# Mutating a minibinder against a Vibrio OmpA family protein

The target was an OmpA family protein from Vibrio.

Target sequence: FCEPPKPDRKIYMAMTPHFDFDKSELKPEDLAKLDSFTDKLQGLQGSILVAGHTDQIGSLSYNEKLAQRRASEVVKYLKTKIDPSQFLWEVKSFGELQPVIKERSKEANALNRRAFLVFKEGAHTHVTD

Starting binder sequence: SFMRMLRAMSLTTLFELYIKSRAVMEKKGFTEDQVQEVLGNINDRTMGKLPKDVQREIMKIVRELYERELAAQ

Backbone model:
């Protein structure tokens, strides 16, 4: 017996923790923002995408690993705050290969030193909504 | 619609959307907390709280990135 589909409650939440040069440690201000982010996830199901990024200083191989560490630190923190079994996880490292800001400046470098995380409620299927 | 375009974007395109939208809001004098309040929960309701000129600029970015995303598929 199938019910008619409900209008989707489409929650798209995004956050971008920032990192200092060559660091993967989450800053206290970002931890507070991550706490607020995870509070809104309580009782929800869906998909969480976490991607790491770097500026273009250093080798491609080094920056791929740094971006992976940044993404992993975010995932590790999220899993201390939410039930990971309620979510489909995708963790990616883009290193320096997918810069949003391509200019070569201190401002662009700081903007590219980040992780990006997004939550989409109900990942897919009429079953999960 | 706005949400349909967002769902079609790759992770990198969504990150680019966030960065470019932040730049629009910062130029208009929004604080970091105000930016996070809107862009940290992106939907028709939070976007609708923005001034119309800001909404128009961000929606231009959304459409451009969405069209680029489709062309890459």
């Amino acid at each position: 017996f199938c019910e008619p589909p409900k209008p989707d409650r489409k929650i798209y939440m995004a956050m971008t923790p920032h990192f200092d040069f060559d660091k993967s440690e989450l800053k206290p201000e970002d931890l507070a923002k991550l706490d607020s982010f995870t509070d809104k996830l309580q009782g929800l199901q869906g998909s969480i995408l976490v991607a790491g990024h770097t500026d273009q200083i250093g080798s491609l191989s080094y920056n791929e690993k740094l971006a992976q560490r940044r993404a992993s630190e975010v995932v590790k923190y999220l899993k201390t705050k939410i039930d990971p079994s309620q979510f489909l996880w995708e963790v990616k490292s883009f290193g320096e290969l997918q810069p949003v800001i391509k200019e070569r400046s201190k401002e662009a470098n700081a903007l590219n030193r980040r992780a990006f995380l997004v939550f989409k409620e109900g990942a897919h299927t009429h079953v999960t909504d | 619609s706005f949400m349909r375009m967002l769902r079609a974007m790759s992770l990198t395109t969504l990150f680019e959307l966030y960065i470019k939208s932040r730049a629009v809001m910062e130029k208009k004098g929004f604080t970091e907390d105000q930016v996070q309040e809107v862009l940290g929960n992106i939907n028709d309701r939070t976007m609708g709280k923005l001034p119309k000129d800001v909404q128009r600029e961000i929606m231009k970015i959304v459409r451009e990135l969405y069209e680029r995303e489709l062309a890459a598929q």

All structures and outcomes here were predicted by computer, and none was tested experimentally.

## L14->F

The binder bearing L14->F was predicted to engage the target about as tightly as the starting design. In binder helix 2, L14 had rested against target Y12 and K120; the phenylalanine lay against target Y12 and V118. One hydrophobic contact apparently stood in for another, and the starting design remained the current lead.

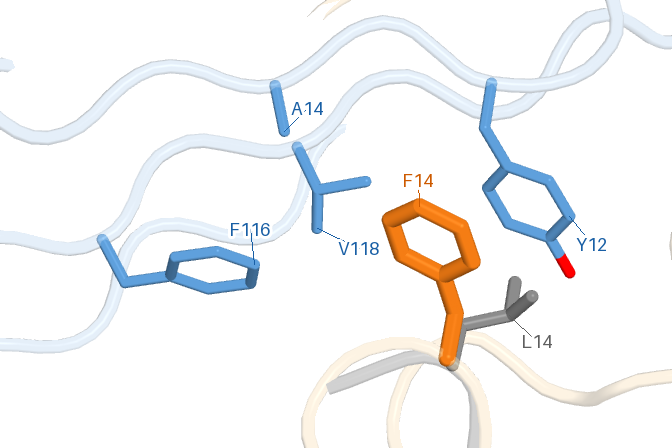
L14->F near target Y12, A14, F116 and V118, with the old binder laid onto the new pose (old side chain gray, new orange, target residues blue). Throughout, dashed lines are the polar contacts of just the one model drawn; the text goes by what most predictions agree on, which may be fewer bonds.

## M3->Q, L14->E and F15->Y

Together, M3->Q, L14->E and F15->Y weakened predicted binding. Binder M3 had made no steady contact, but L14 had touched target Y12 and K120, and F15 target H53 and F116. The mutant could not be placed reliably and was dropped. A charge at hydrophobic position 14 was a plausible cause, though no mutant isolated it.

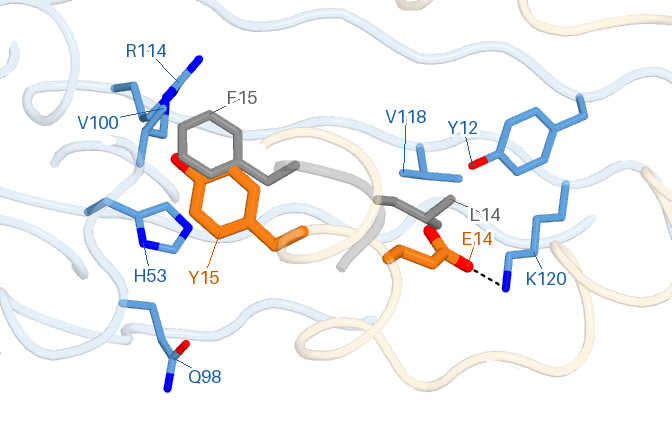
F15->Y and L14->E with target Y12, H53, V118 and K120.

## R7->E

Against the current lead, R7->E came out far better in predicted binding. In binder helix 1, R7 had only grazed target K120. The glutamate lay against target R9 and hydrogen-bonded to its backbone, and position 7 also made a backbone hydrogen bond to target K120. The binder shifted, bringing its Y18 onto target M13 and M15.

An acid probably suited the basic target R9 and K120 better than arginine had, despite the like charge of target D8 nearby. This mutant became the current lead.

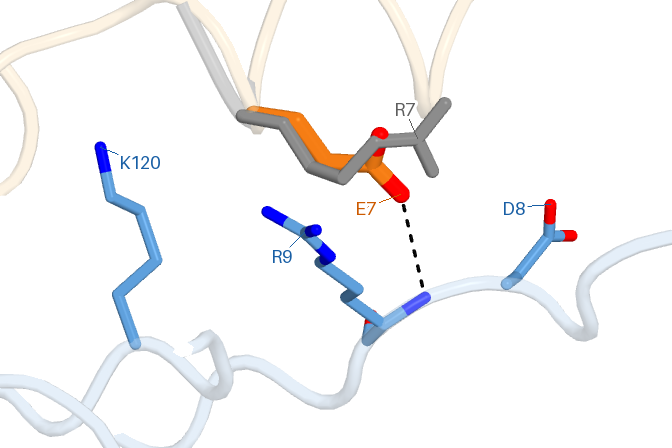
R7->E with target D8, R9 and K120, the old binder laid onto the new pose.

## E7->Q, A8->E and R22->Q

The binder bearing E7->Q, A8->E and R22->Q was predicted to engage the target far less tightly than the current lead. Binder Q7 kept the backbone bond to target K120 but left target R9 for I11, while position 8 stayed marginal. In helix 2, position 22 lost target M15, and in the shifted pose binder Y18 lost target M13 and M15. Removing the acid at position 7 may have contributed. None of these mutations was kept.

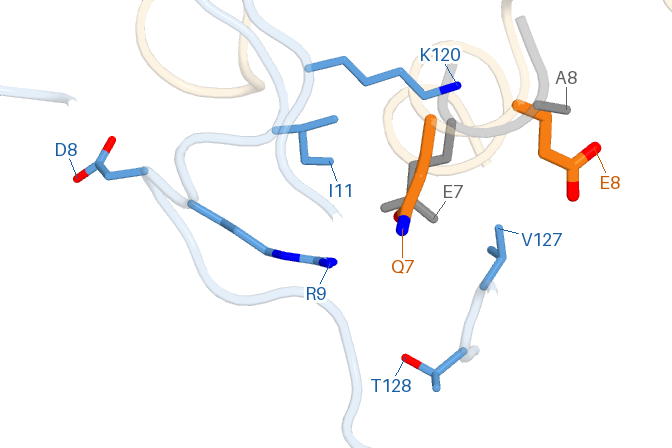
E7->Q and A8->E with target D8, R9, I11 and K120.

## F15->W

F15->W improved predicted binding. In binder helix 2, the phenylalanine had contacted target H53 and F116. Tryptophan kept both, reached target F94 and Q98, and hydrogen-bonded to target H53. An indole offers a broader face and an NH donor, either of which could have helped. The mutant, carrying R7->E and F15->W, became the current lead.

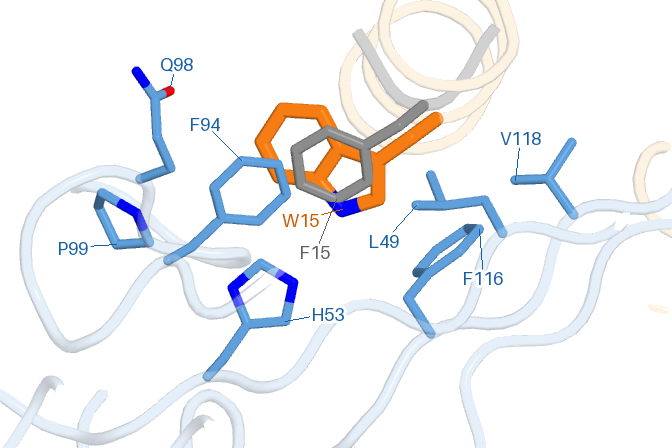
F15->W with target H53, F94, Q98 and F116.

## G40->I

Compared with the current lead, G40->I was far worse in modelled binding. In binder helix 3, G40 had formed a backbone-to-backbone hydrogen bond with target M13. Isoleucine preserved it, and contacts were even added elsewhere, so the contacts did not explain the loss. A branched side chain may have been awkward where the two backbones met. Glycine stayed.

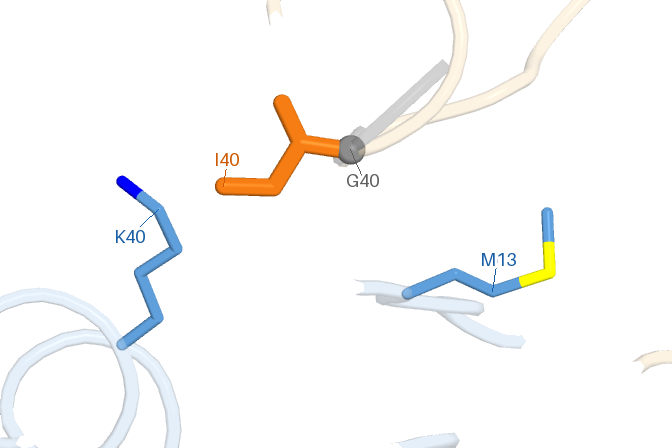
G40->I with target M13 and K40.

## F30->Y

With F30->Y, the binder was expected to hold the target about as tightly as the current lead did. Neither residue at this binder loop position made steady contact with the target, so the added hydroxyl presumably had little to offer. The mutation was not kept.

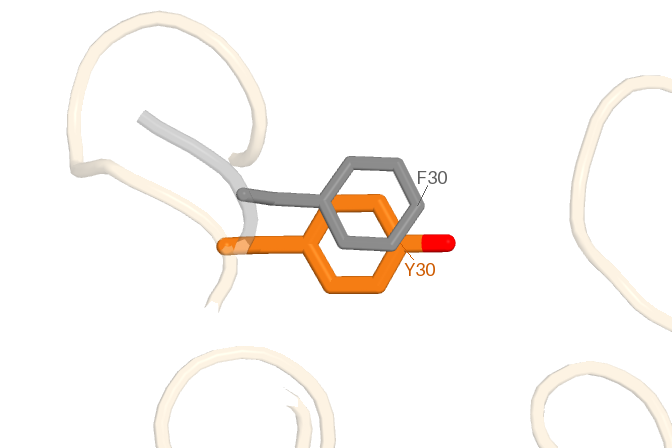
F30->Y, with no target residue close enough to be drawn.

## M9->L, W15->Q and E67->A

M9->L, W15->Q and E67->A together greatly improved predicted binding. Binder loop position 9 kept its backbone hydrogen bond to target K120, and position 67, in helix 5, had no steady target contact before or after. Binder Q15 gave up target F94 and Q98 but still hydrogen-bonded to target H53 and lay against F116. Nearby, binder L11 gained target K120, and binder T12 gained target L49 and K92.

The slimmer glutamine may have let helix 2 settle against the target's strands, but no single mutation could be credited. All three were carried into the current lead.

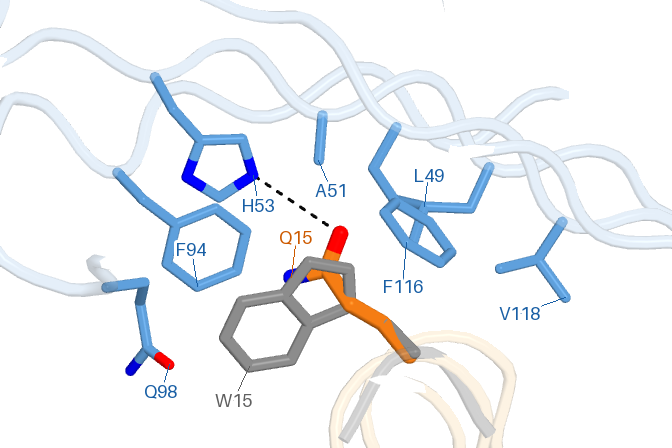
W15->Q with target L49, H53, F94, Q98 and F116.

## N41->D

Set beside the current lead, N41->D was roughly equivalent in predicted binding. This binder loop residue leaned on target Y12 in either form, consistent with the similar shapes of asparagine and aspartate. A new salt bridge between binder R4 and target D8 brought no clear benefit, and N41 stayed.

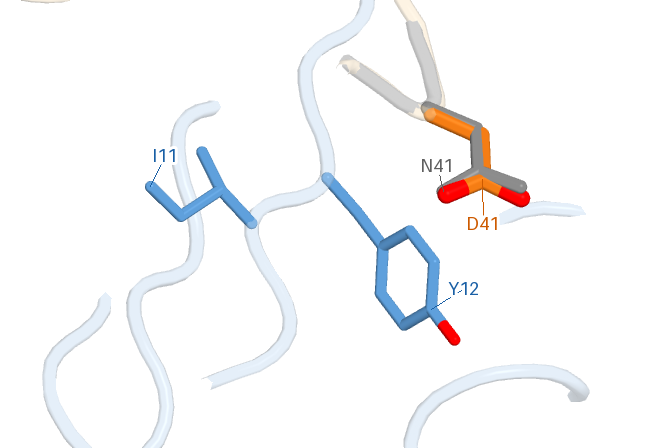
N41->D with target I11 and Y12.

## E7->K

The binder bearing E7->K was predicted to engage the target far less tightly than the current lead. Lysine kept the backbone bond to target K120 but lost target R9 and lay against target I11, as glutamine had. Binder L6 lost its own contact with target I11. This single mutation strengthened the inference that the site preferred a negative charge. E7 was retained.

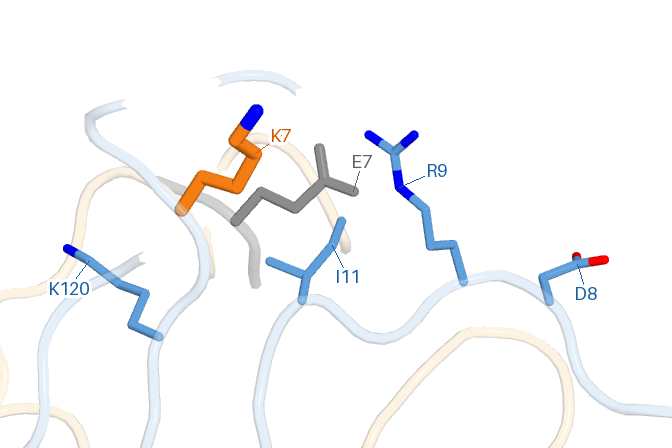
E7->K with target D8, R9, I11 and K120.

## L9->T, L11->Q and I19->S

L9->T, L11->Q and I19->S sharply weakened predicted binding, leaving no trustworthy pose. Binder L9 had made the backbone bond to target K120. In helix 2, L11 had nestled among target S47, I48, L49, E90 and K120, and I19 had covered target V100 and F116. Making all three polar probably removed much of the hydrophobic surface holding the binder in place, though their shares could not be separated. The mutant was discarded.

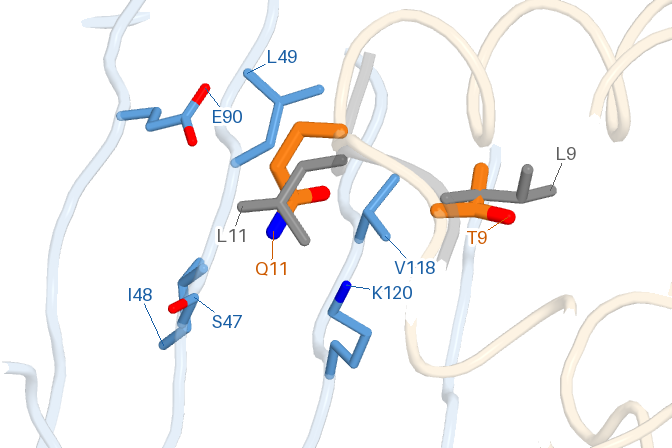
L11->Q and L9->T with target S47, I48, L49, E90 and K120, the mutant laid onto the earlier design's pose.

## L14->M

Relative to the current lead, L14->M was far worse in computed binding. Binder L14 by now sat against target I11 and V118, whereas methionine touched target Y12 and V118. The pose moved, separating binder L6 from target I11, binder E7 from target R9, and binder T12 from target L49.

Shape seemed to matter as well as hydrophobicity. Phenylalanine had been tolerated here, but in the starting design, which sat differently on the target. L14 stayed.

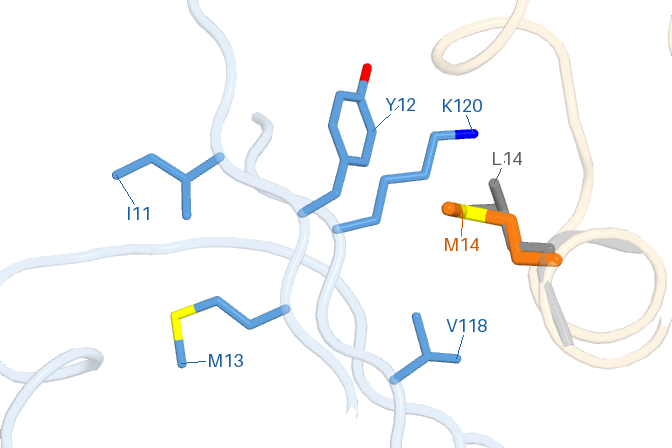
L14->M with target I11, Y12 and V118.

## L9->E

The L9->E binder was modelled as engaging the target much less tightly than the current lead, and was rejected. The loop lost its backbone hydrogen bond to target K120, and glutamate found no steady partner. As the binder shifted, its E7 also lost the backbone bond to target K120 and its packing against target R9. Methionine and leucine had both supported the loop's bond, suggesting that a hydrophobic side chain of about their size helped position the backbone.

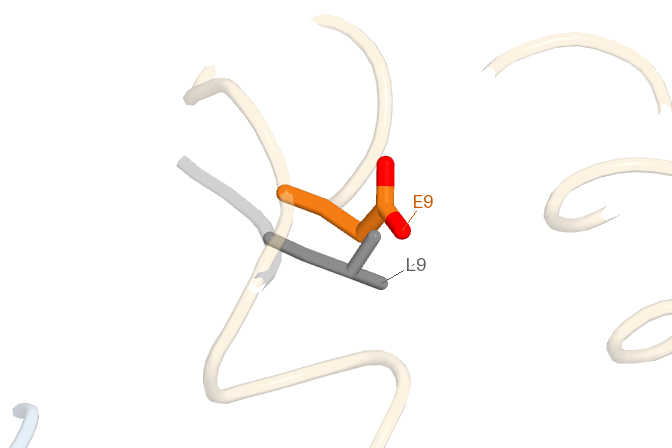
L9->E, with no target residue near enough to be drawn.

## L11->I

L11->I greatly weakened predicted binding. At this binder helix 2 position, isoleucine still touched target S47, I48 and L49, but exchanged target E90 and K120 for V118. The pose shifted, and binder L6, E7 and T12 lost packing against target I11, R9 and L49, respectively. Isoleucine has leucine's size but branches closer to the backbone, so the site probably demanded a particular shape. L11 was kept.

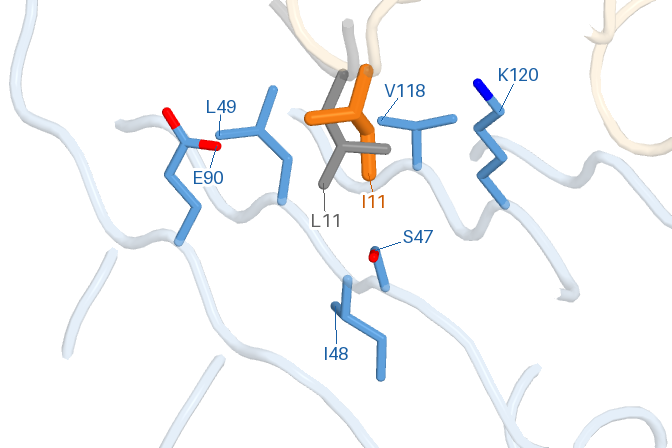
L11->I with target S47, I48, L49, E90, V118 and K120.

## A8->Y

Against the current lead, A8->Y came out about even in predicted binding. At this position in binder helix 1, both alanine and tyrosine merely brushed target K120. There seemed to be room for a ring but little for it to grip. The current lead was unchanged.

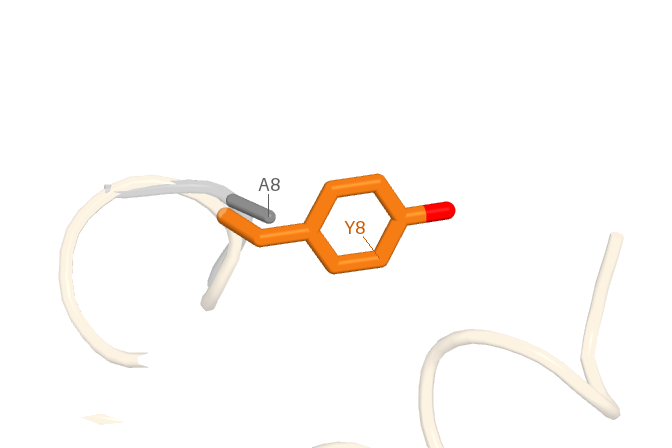
A8->Y, with no target residue within drawing distance.

## L9->W, Q36->W and D44->R

The binder bearing L9->W, Q36->W and D44->R was predicted to hold the target far less tightly than the current lead. Binder W9 lost the backbone bond to target K120. In helix 3, Q36 had hydrogen-bonded to the backbone of target M13 and touched target A14; tryptophan instead lay against target M13, F37 and K40. In helix 4, R44 removed a like-charge pairing with target D8 but only grazed target P7.

The pose shifted, and the lost hydrogen bonds may have outweighed the new packing. The effects could not be separated, and none of the mutations was kept.

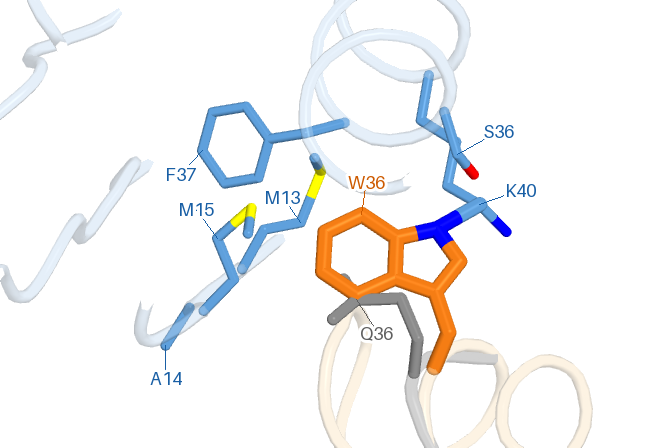
Q36->W with target M13, A14, F37 and K40, the old binder laid onto the new pose.

## A8->G, L14->V and E26->Q

A8->G, L14->V and E26->Q strongly weakened modelled binding. Binder positions 8 and 26 lost only faint contacts, with target K120 and I101 respectively. Binder V14 no longer reached target I11 and scarcely met target V118, and the pose moved. The shorter valine was a likely contributor, although glycine could also have loosened helix 1. The mutant was set aside.

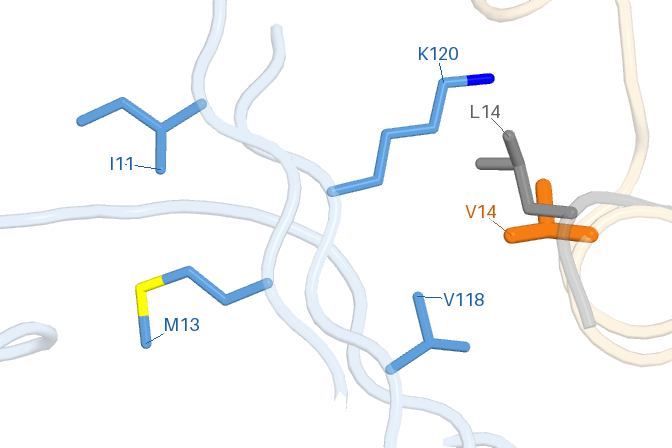
L14->V with target I11, M13, V118 and K120.

## E7->D

Compared with the current lead, E7->D was about equivalent in predicted binding. Aspartate kept the backbone bond to target K120 and formed a salt bridge with target R9, replacing glutamate's packing and hydrogen bond there. Since both acids served while arginine and lysine fared far worse, charge appeared to matter more than length. E7 stayed.

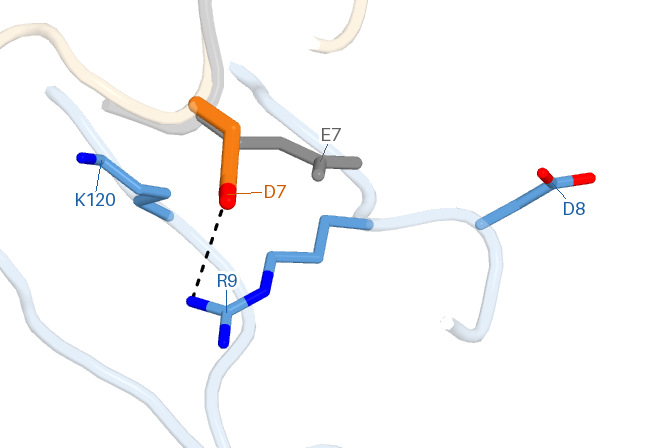
E7->D with target D8, R9 and K120.

## Y18->N

With Y18->N, the binder was predicted to engage the target far less tightly than the current lead. In binder helix 2, the tyrosine had spanned target M13, M15 and F116, whereas asparagine made no lasting contact. The pose shifted, and binder L6, E7 and L11 also lost packing. A small polar amide presumably could not cover this hydrophobic patch, and Y18 was retained.

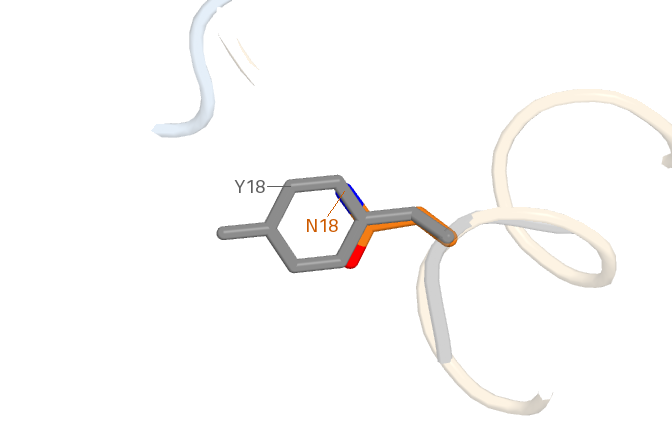
Y18->N, with the old binder laid onto the new pose and no target residue close enough to be drawn.

## The final design: R7->E, M9->L, F15->Q and E67->A

The best design carried R7->E, M9->L, F15->Q (by way of tryptophan) and E67->A. It was predicted to bind far better than the starting design, and its interface was modelled with confidence.

Final binder sequence: SFMRMLEALSLTTLQELYIKSRAVMEKKGFTEDQVQEVLGNINDRTMGKLPKDVQREIMKIVRELYARELAAQ

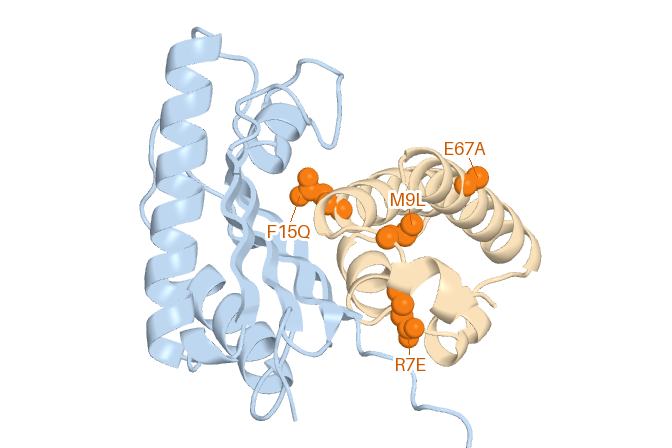
The whole final complex, with the target pale blue, the binder pale orange and the side chains that differ from the start as orange spheres.

## What this target wanted from a binder

The predictions favored a closely fitted hydrophobic face on binder helix 2, laid across the target's strands. That meant leucine at position 11 against target S47, I48 and L49, leucine at 14 against target I11 and V118, and a large ring, here tyrosine, at 18 over target M13, M15 and F116. Binder T12 and I19 extended this face, though neither was tested alone. At position 15, the favored designs had tryptophan or glutamine, which hydrogen-bonded to target H53 while touching target F116.

Around that face, the predictions favored an acid at binder position 7, beside target R9. They also favored keeping the hydrogen bonds that involved backbone atoms: leucine or methionine at position 9 supported the bond to target K120, while binder Q36 and G40 bonded to the backbone of target M13.

The changes to avoid, by the same predictions, were a positive charge at binder position 7, glutamate at 9, a small polar residue at 18 and isoleucine at 40. Even the conservative L11->I and L14->M were very costly in the final pose. The single mutations tried at binder positions 8, 30 and 41 made little difference to predicted binding.